# Tuning a minibinder against a bacterial peptidyl-prolyl cis-trans isomerase

The target, a bacterial peptidyl-prolyl cis-trans isomerase: MPTTATINTPKGTIEIELFAEDCPETVGNWVKLAKDGFYDGLKFHRVIADFMIQGGCPLGTGTGDPGYKFDDEPSALAKKHTGPGILSMANAGPNTNGSQFFITHVACPWLDGKHGVFGKVTSGQNVVDTIAQGDTMDKVTINEG

The starting binder, 63 residues long: MTEKEAKKLIEDVIEAVDLLAEDGPPYSKKAKEEIVAFLKRYFKKHGVPEDLAKEYLEKFKKK

A model of the two together, with the target as the first chain:
């Protein structure tokens, strides 16, 4: 059974497969934050229709972090932004991963090798596609099988 | 859509692209080509007037 996440939003539910075996560092960080309730109530603070939704900033501004940064995981960087529903880490350059992440609406190949991909949407891409700026992650739940 | 609305839409998407890009401007040749291809599709899908889209794409290519 794969590690999965459920994100409840005002627009509906997003189900995500997390690549826990391939990307233990990146997935481990995100899962720990989710289990600690870090993401609960945070917003998608940057939403560009037909591009991506970005969230996970504790300040809701894009400038926050969880109090630490961690290095790029080579296995996550090796994965590609091939289409809609790619879950990937936002950053401010090499080795600056924190809590912020984005989910794609479309392929973003210019991000390949620069943002660590650590999951994919398995259900609820229609919800991802309808998220508006300011919509909240009401609850993020981890299911480890 | 008005010219003002189109400019805001263009500026917002380009800002988002720049903020997500690890290297940011200046972009590598490959990244620039991929972003330009995405922006062309984006502007067409969102109904950006062709002359305005061309103007902003030319400006982007100089980054």
């Amino acid at each position: 059974m794969p590690t999965t996440a459920t994100i409840n939003t005002p627009k509906g539910t997003i189900e995500i497969e997390l690549f826990a075996e391939d990307c233990p560092e990146t997935v481990g960080n995100w899962v720990k934050l989710a289990k600690d309730g870090f993401y609960d109530g945070l917003k998608f603070h940057r939403v560009i229709a037909d591009f991506m939704i970005q969230g996970g900033c504790p300040l809701g501004t894009g400038t926050g972090d969880p109090g630490y940064k961690f290095d790029d995981e080579p296995s996550a960087l090796a994965k590609k932004h091939t289409g809609p529903g790619i879950l990937s880490m936002a950053n401010a350059g090499p080795n600056t991963n924190g809590s912020q992440f984005f989910i794609t609406h479309v392929a973003c190949p210019w991000l390949d090798g620069k943002h660590g991909v650590f999951g994919k949407v398995t259900s609820g891409q229609n919800v991802v596609d309808t998220i508006a700026q300011g919509d909240t992650m009401d609850k993020v739940t981890i299911n480890e099988g | 859509m008005t010219e003002k609305e189109a400019k805001k839409l263009i500026e917002d998407v380009i800002e988002a692209v720049d903020l997500l890009a690890e290297d940011g401007p200046p972009y590598s040749k490959k990244a620039k080509e991929e972003i330009v291809a995405f922006l062309k599709r984006y502007f067409k899908k969102h109904g950006v007037p062709e002359d305005l889209a061309k103007e902003y794409l030319e400006k982007f290519k100089k980054k």

The target's site has a nonpolar core, formed by I48, F51, M52 and F102 on strands and by the helical P109, W110 and L111. Nearby lie the polar strand residues R46 and Q54, and loops carrying A49, D50, N91 to P94, V106, K114 and H115. The binder meets this surface with two helices and the loop between them.

All structures and binding effects described here are computed, and none has been measured in a laboratory.

## A31→L and K45→Q

Problem: How does the starting design fare with A31→L and K45→Q in helix 2?

Solution: It is predicted to bind worse. L31 reaches target W110 and K114, where alanine only grazes W110, but binder E34 loses its hold on target P109 and the W110 backbone. Q45 trades a salt bridge to target D50 for a hydrogen bond. Either substitution could be responsible, and neither is kept.

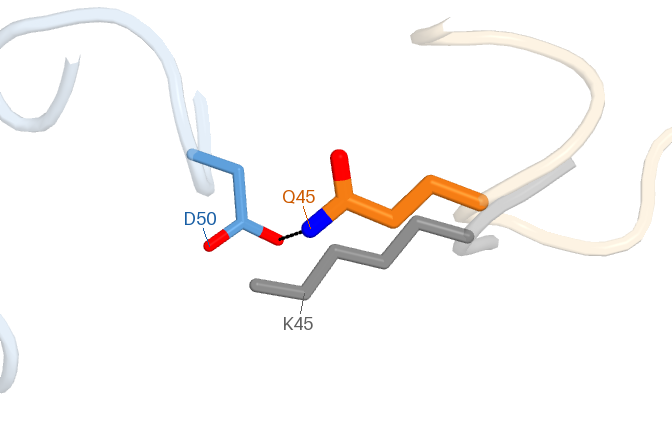
K45→Q beside target D50, with the old side chain gray, the new one orange and the target blue. These views use one predicted model apiece and draw its polar contacts as dashes; a bond that most other predictions lack is treated as absent in the text.

## V17→M

Problem: What does V17→M in helix 1 do by itself?

Solution: The calculation disfavors it. Methionine keeps valine's contact with target F51 and adds W110, but binder L20 loses target L111. The longer side chain may unsettle its neighbor in this setting.

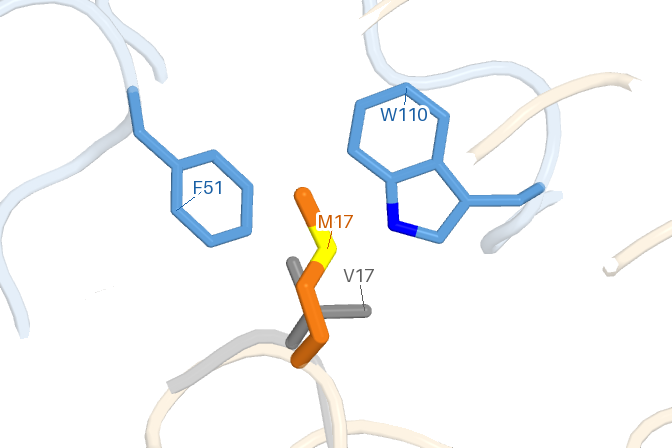
V17→M with target F51 and W110.

## F38→Y

Problem: F38→Y adds a hydroxyl in helix 2. What follows?

Solution: The design scores far below the start. Y38 stays against target F51 and W110 and hydrogen-bonds to the D50 backbone, but leaves V106, while binder Y42 leaves target I48. Accommodating the hydroxyl seems to cost more in packing than the bond repays.

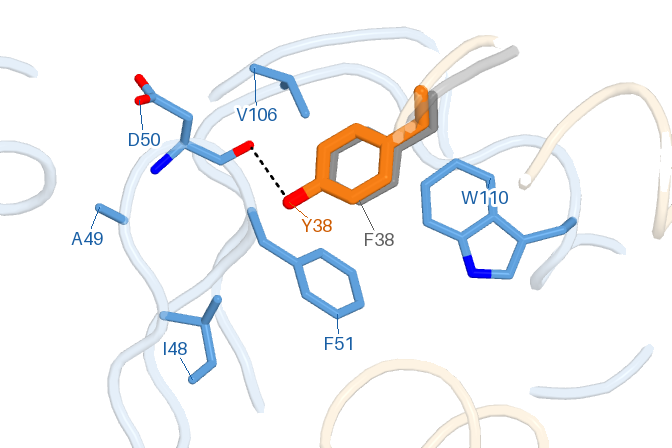
F38→Y among target I48, D50, F51, V106 and W110.

## E22→M and F38→G

Problem: What comes of pairing E22→M in the loop with F38→G in helix 2?

Solution: Predicted binding is far worse, and the binder cannot be placed reliably. Glycine removes the ring that lies against target F51, V106 and W110, a likely cause. Replacing E22, which rests on target G93, P94 and K114, may also contribute.

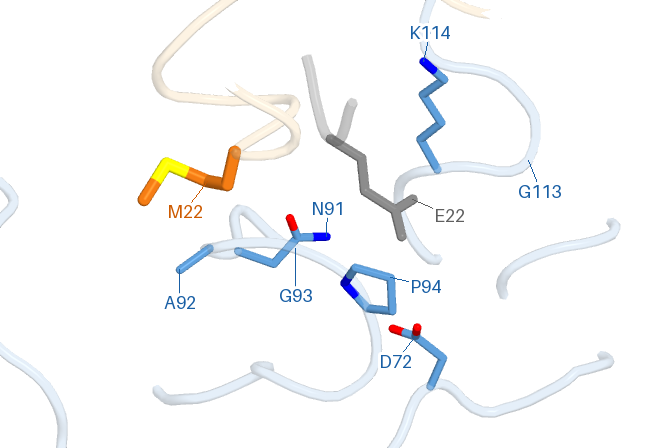
E22→M near target G93, P94 and K114.

## V13→A

Problem: How does the binder respond to V13→A in helix 1?

Solution: This substitution is expected to reduce affinity sharply, and no dependable complex emerges. Valine sits against target I48. Alanine is presumably too short to do so, which suggests that this small nonpolar contact matters greatly.

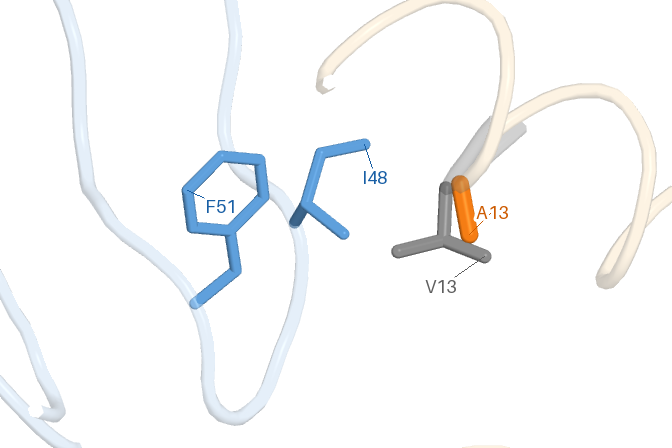
V13→A with target I48 and F51.

## D23→K and Y42→F

Problem: What is the effect of D23→K in the loop with Y42→F in helix 2?

Solution: The design scores about level with the start, which remains the best design so far. K23 gives up the salt bridge to target K114. F42 keeps target I48 but loses D50 and the hydrogen bond to the A49 backbone, which binder H46 now supplies. The lost interactions look dispensable, unless opposing effects cancel.

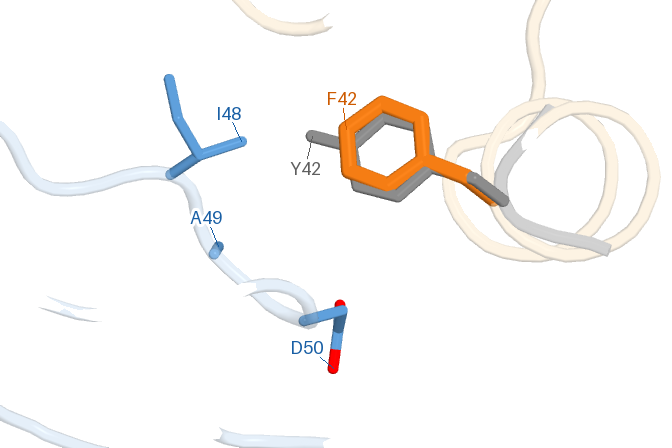
Y42→F beside target I48, A49 and D50.

## D12→Y and A21→I

Problem: D12→Y and A21→I enlarge two side chains in helix 1. How does the design compare?

Solution: It is strongly disfavored by the calculation and has no trustworthy binding geometry. Originally, D12 only brushes target I48, and A21 target L111 and H115. The larger residues may not fit, but such faint contacts leave the cause open.

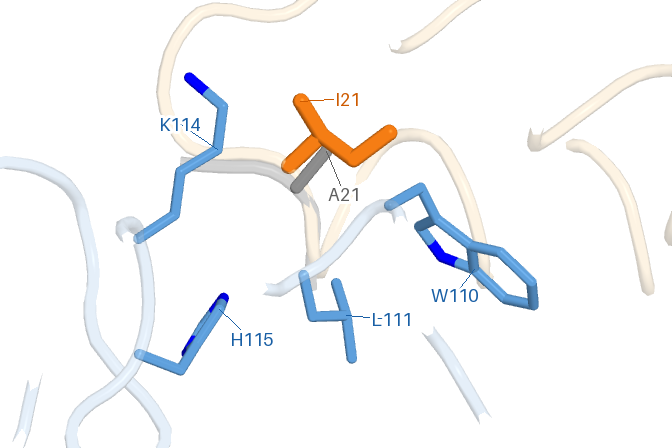
A21→I near target W110, L111, K114 and H115.

## E22→L and Y42→H

Problem: Where do E22→L in the loop and Y42→H in helix 2 leave the design?

Solution: It scores below the start. L22 touches the same target residues as glutamate: G93, P94 and K114. H42 preserves the hydrogen bond to the target's A49 backbone but no longer lies against I48 or D50. Since phenylalanine at 42 retains target I48, that nonpolar contact may matter more than the bond.

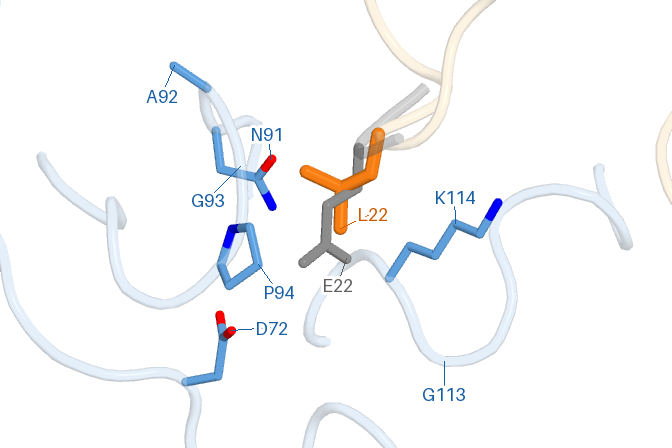
E22→L with target G93, P94 and K114.

## L20→W, E34→Y and I35→V

Problem: What happens with L20→W in helix 1 plus E34→Y and I35→V in helix 2?

Solution: Affinity is expected to fall steeply, and the binder's position becomes uncertain. L20 occupies a pocket lined by target F51, M52, F102 and L111, where tryptophan may be too bulky. E34 and I35 both lean on target W110, so the damage could be shared.

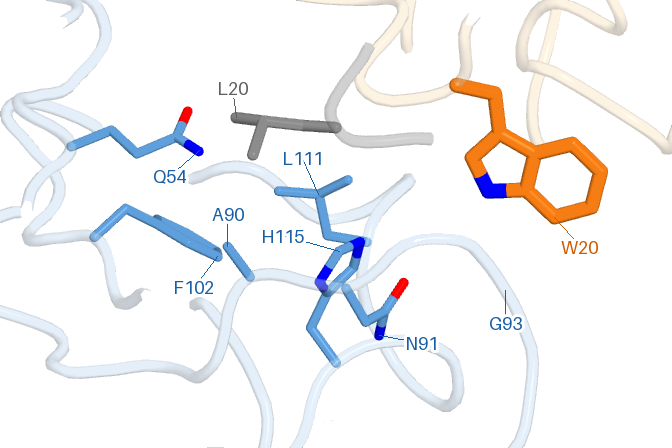
L20→W, overlaid on the earlier design's pose, with target Q54, F102, L111 and H115.

## E22→M and F38→L

Problem: How does the loop substitution E22→M fare alongside F38→L in helix 2?

Solution: The pair is predicted to bind far worse, with no settled placement. Leucine is nonpolar but may not replace a flat ring against target F51 and W110. E22→M also accompanies F38→G, however, so neither design isolates position 38.

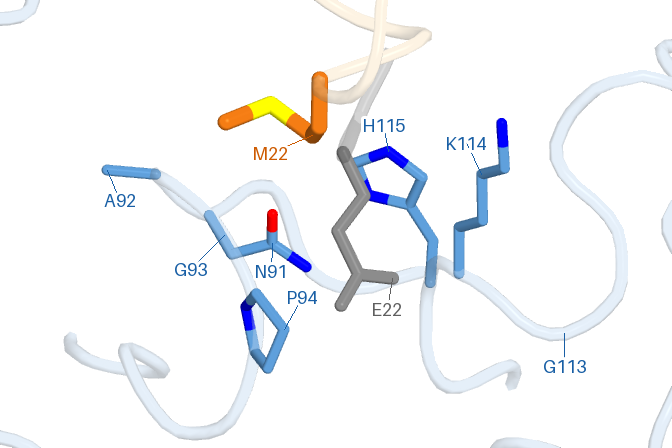
E22→M beside target G93, P94, K114 and H115.

## L19→F, E22→I and D23→N

Problem: What results from L19→F in helix 1 with E22→I and D23→N in the loop?

Solution: The calculation heavily disfavors the combination. F19 settles against target R46, which leucine hardly reaches, and binder E15 gains a salt bridge there. I22 keeps glutamate's contacts. Meanwhile, N23 loses the salt bridge to target K114, and binder F38 loses target V106. These mixed changes do not explain so large a drop.

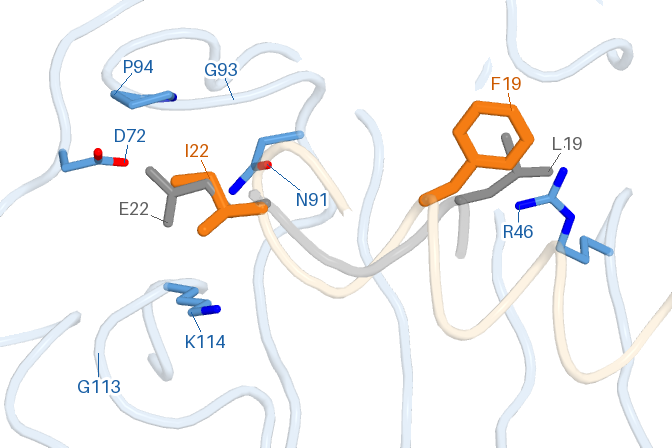
E22→I and L19→F with target R46, G93, P94 and K114.

## D23→P and I35→L

Problem: How do D23→P in the loop and I35→L in helix 2 affect the prediction?

Solution: The result scores far below the start. P23 cannot form the salt bridge to target K114. L35 still meets target W110, but binder E34 stops packing against it. Because the design with D23→K tolerates losing that bridge, a constrained loop or disturbed packing seems the likelier cause.

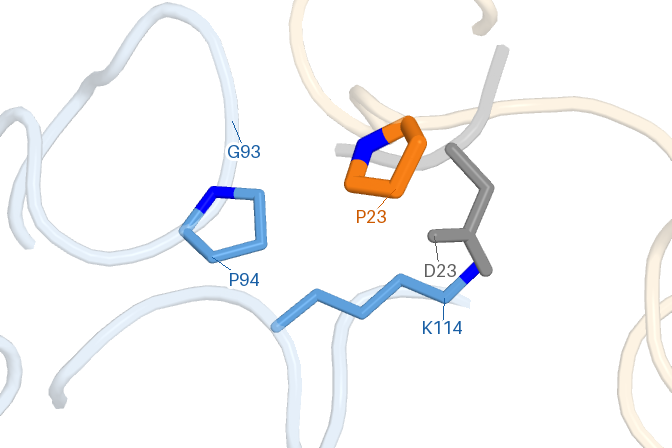
D23→P near target G93, P94 and K114.

## V17→M, E22→F and K45→Y

Problem: V17→M, E22→F and K45→Y span both helices and the loop. What is their joint effect?

Solution: Much weaker binding is predicted, and no clear arrangement is found. Tyrosine cannot reproduce lysine's salt bridge to target D50, and phenylalanine may crowd target G93, P94 and K114. V17→M is also disfavored alone, so the blame cannot be assigned.

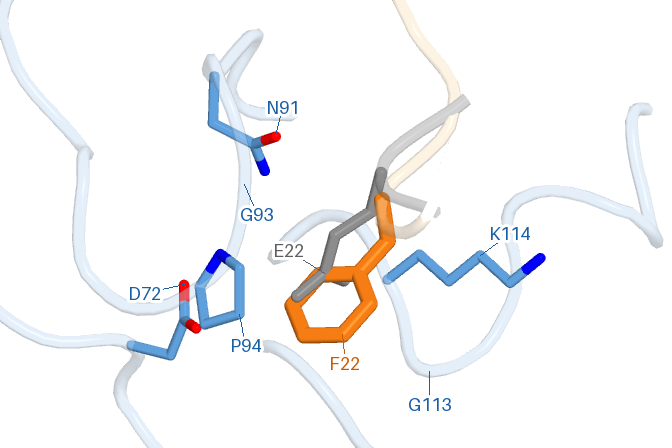
E22→F with target G93, P94 and K114.

## E22→F and I35→F

Problem: What do two new rings, E22→F in the loop and I35→F in helix 2, bring?

Solution: They are expected to reduce affinity greatly, and the complex is left undefined. A ring at 35 may fit poorly where isoleucine meets target W110, and one at 22 may be too large beside target G93 and P94. The start is still the best design so far.

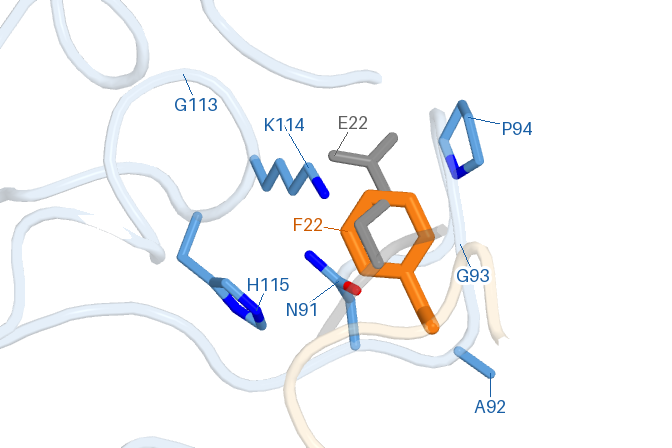
E22→F near target A92, G93, P94 and K114.

## L20→M and Y42→F

Problem: How does L20→M in helix 1 combine with Y42→F in helix 2?

Solution: The pair is predicted to bind better, giving a new best design so far. Like leucine, M20 contacts target F51, M52, F102 and L111, and its backbone hydrogen-bonds to H115. F42 holds target I48, binder H46 again takes over the bond to target A49, and binder A16 eases away from target I48. Y42→F brings no net gain alongside D23→K, so flexible methionine may fit the pocket better, though it is never tested alone.

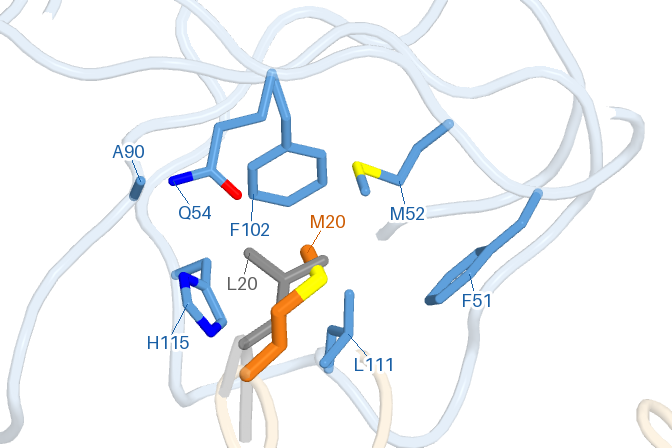
L20→M among target F51, M52, F102, L111 and H115.

## V17→M, E22→G and S28→T

Problem: With M20 and F42 carried forward, what follows from V17→M in helix 1 and E22→G and S28→T in the loop?

Solution: The calculation favors this design, and all three substitutions are kept. M17 adds target W110 to its F51 contact. G22 gives up glutamate's packing on target G93 and K114, and position 28 has no lasting contact before or after.

Binder D23 exchanges its salt bridge to target K114 for a backbone-to-backbone hydrogen bond with A92. Binder P25 now rests on target P94 and bonds through its backbone to K114. Glycine's small size and flexibility plausibly let the loop settle this way, but no design isolates it. Since V17→M alone scores below the start, it either depends on its neighbors or is outweighed here.

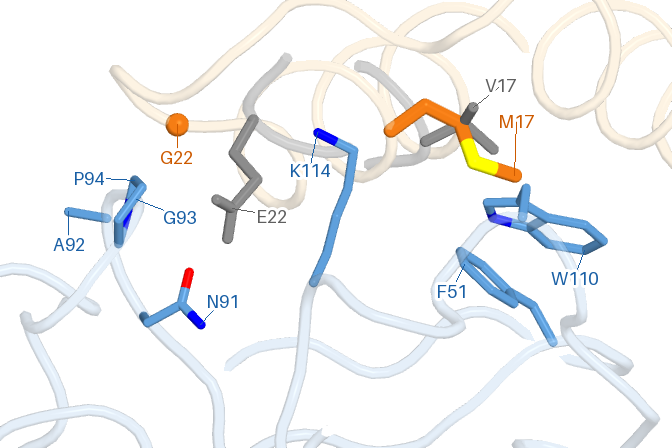
E22→G and V17→M with target F51, A92, G93, P94, W110 and K114.

## A16→Q

Problem: What does A16→Q in helix 1 do to the best design so far?

Solution: It is expected to enhance affinity and is carried forward. Alanine only skims target R46, I48 and F51. Glutamine lies along target I48, F51 and M52 and hydrogen-bonds to R46 and Q54, while the backbone of binder D12 gains a bond to target R46. Its carbon stem and polar amide appear to suit this boundary between nonpolar and polar surface.

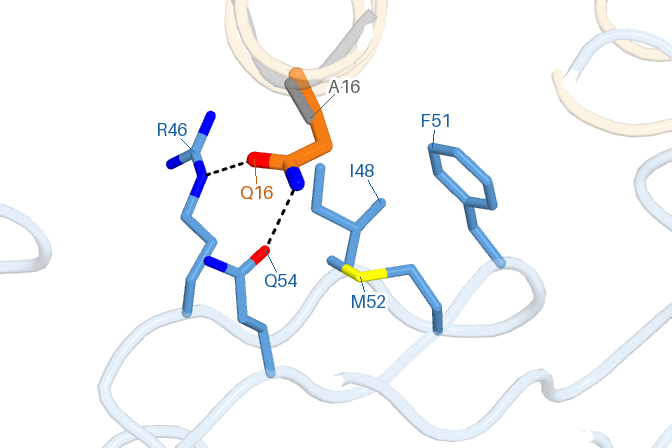
A16→Q with target R46, I48, F51, M52 and Q54.

## M20→S, G24→V and K45→E

Problem: How does the design carrying Q16 respond to M20→S in helix 1, G24→V in the loop and K45→E in helix 2?

Solution: It scores far below the best design so far, without a credible docked structure. Serine probably leaves the pocket at target F51, F102 and L111 unfilled. Valine may strain the loop near target A92 to P94, and glutamate would face the like charge of target D50. Their effects cannot be separated, and none is kept.

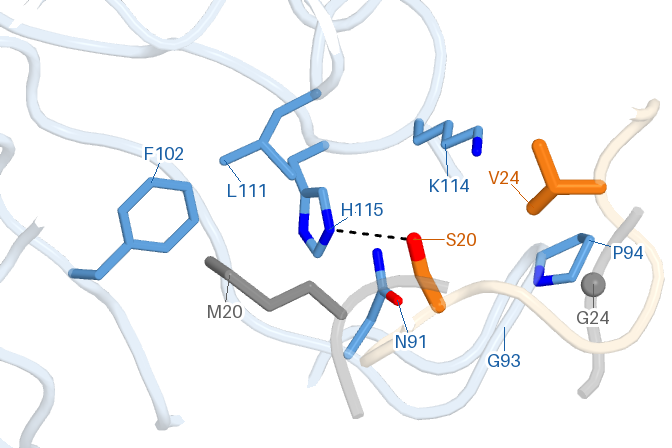
M20→S and G24→V near target G93, P94, F102, L111 and H115.

## F38→A and F42→E

Problem: What is the outcome of F38→A with F42→E in helix 2?

Solution: Predicted binding is far worse, with no reliable fit, so both are dropped. The binder loses one ring against target F51, V106 and W110 and another against I48 and D50. Lost packing, perhaps with repulsion between E42 and target D50, is the likely reason.

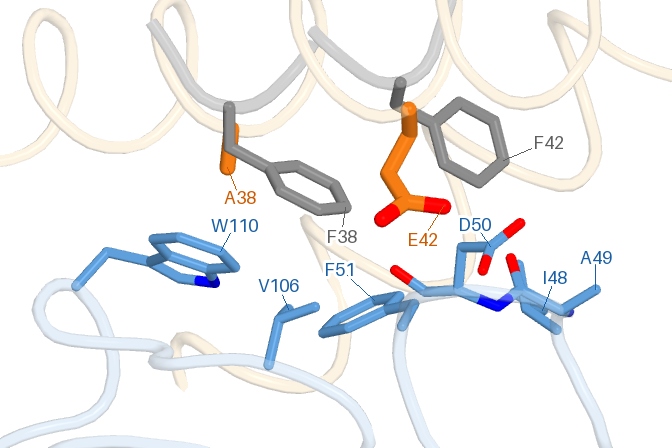
F38→A and F42→E, overlaid on the earlier design's pose, with target I48, D50, F51, V106 and W110.

## The resulting design

The overall best design carries A16→Q, V17→M, L20→M, E22→G, S28→T and Y42→F. It is predicted to bind far better than the start, and its interface is modelled with confidence.

Its sequence: MTEKEAKKLIEDVIEQMDLMAGDGPPYTKKAKEEIVAFLKRFFKKHGVPEDLAKEYLEKFKKK

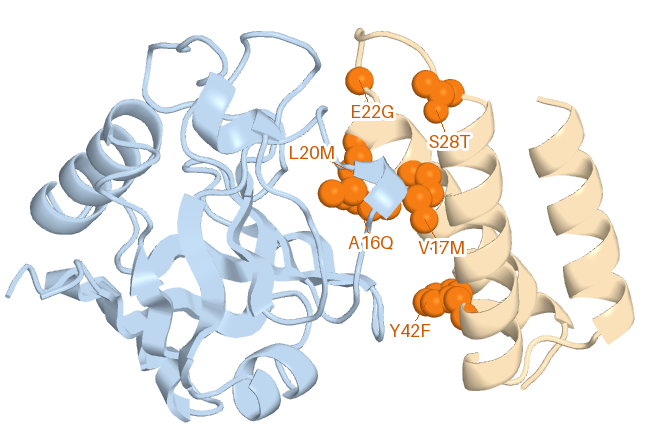
The whole final complex, with the target pale blue, the binder pale orange and the side chains that differ from the start as orange spheres.

## What this target wants from a binder

The predictions favor closely fitted nonpolar side chains over the target's I48, F51 and W110. On the binder, that means valine at 13, phenylalanine at 38 and 42, and methionine at 20 reaching toward target F102 and L111. Binder M17, E34 and I35 gather around target W110, although M17 is favored only in combination.

At the edges, the favored design has glutamine at 16 for target R46 and Q54, and K45 and H46 for target D50. Its loop has glycine at 22 and uses backbone hydrogen bonds to meet target A92 and K114.

The predictions argue most directly against alanine at binder position 13 and tyrosine at 38. With less certainty, because the substitutions come in groups, they disfavor removing the ring at 38, tryptophan or serine at 20, large nonpolar residues at 22, histidine or glutamate at 42, and replacing I35 or K45. An added contact is not enough to improve predicted binding, particularly when existing packing is lost in exchange.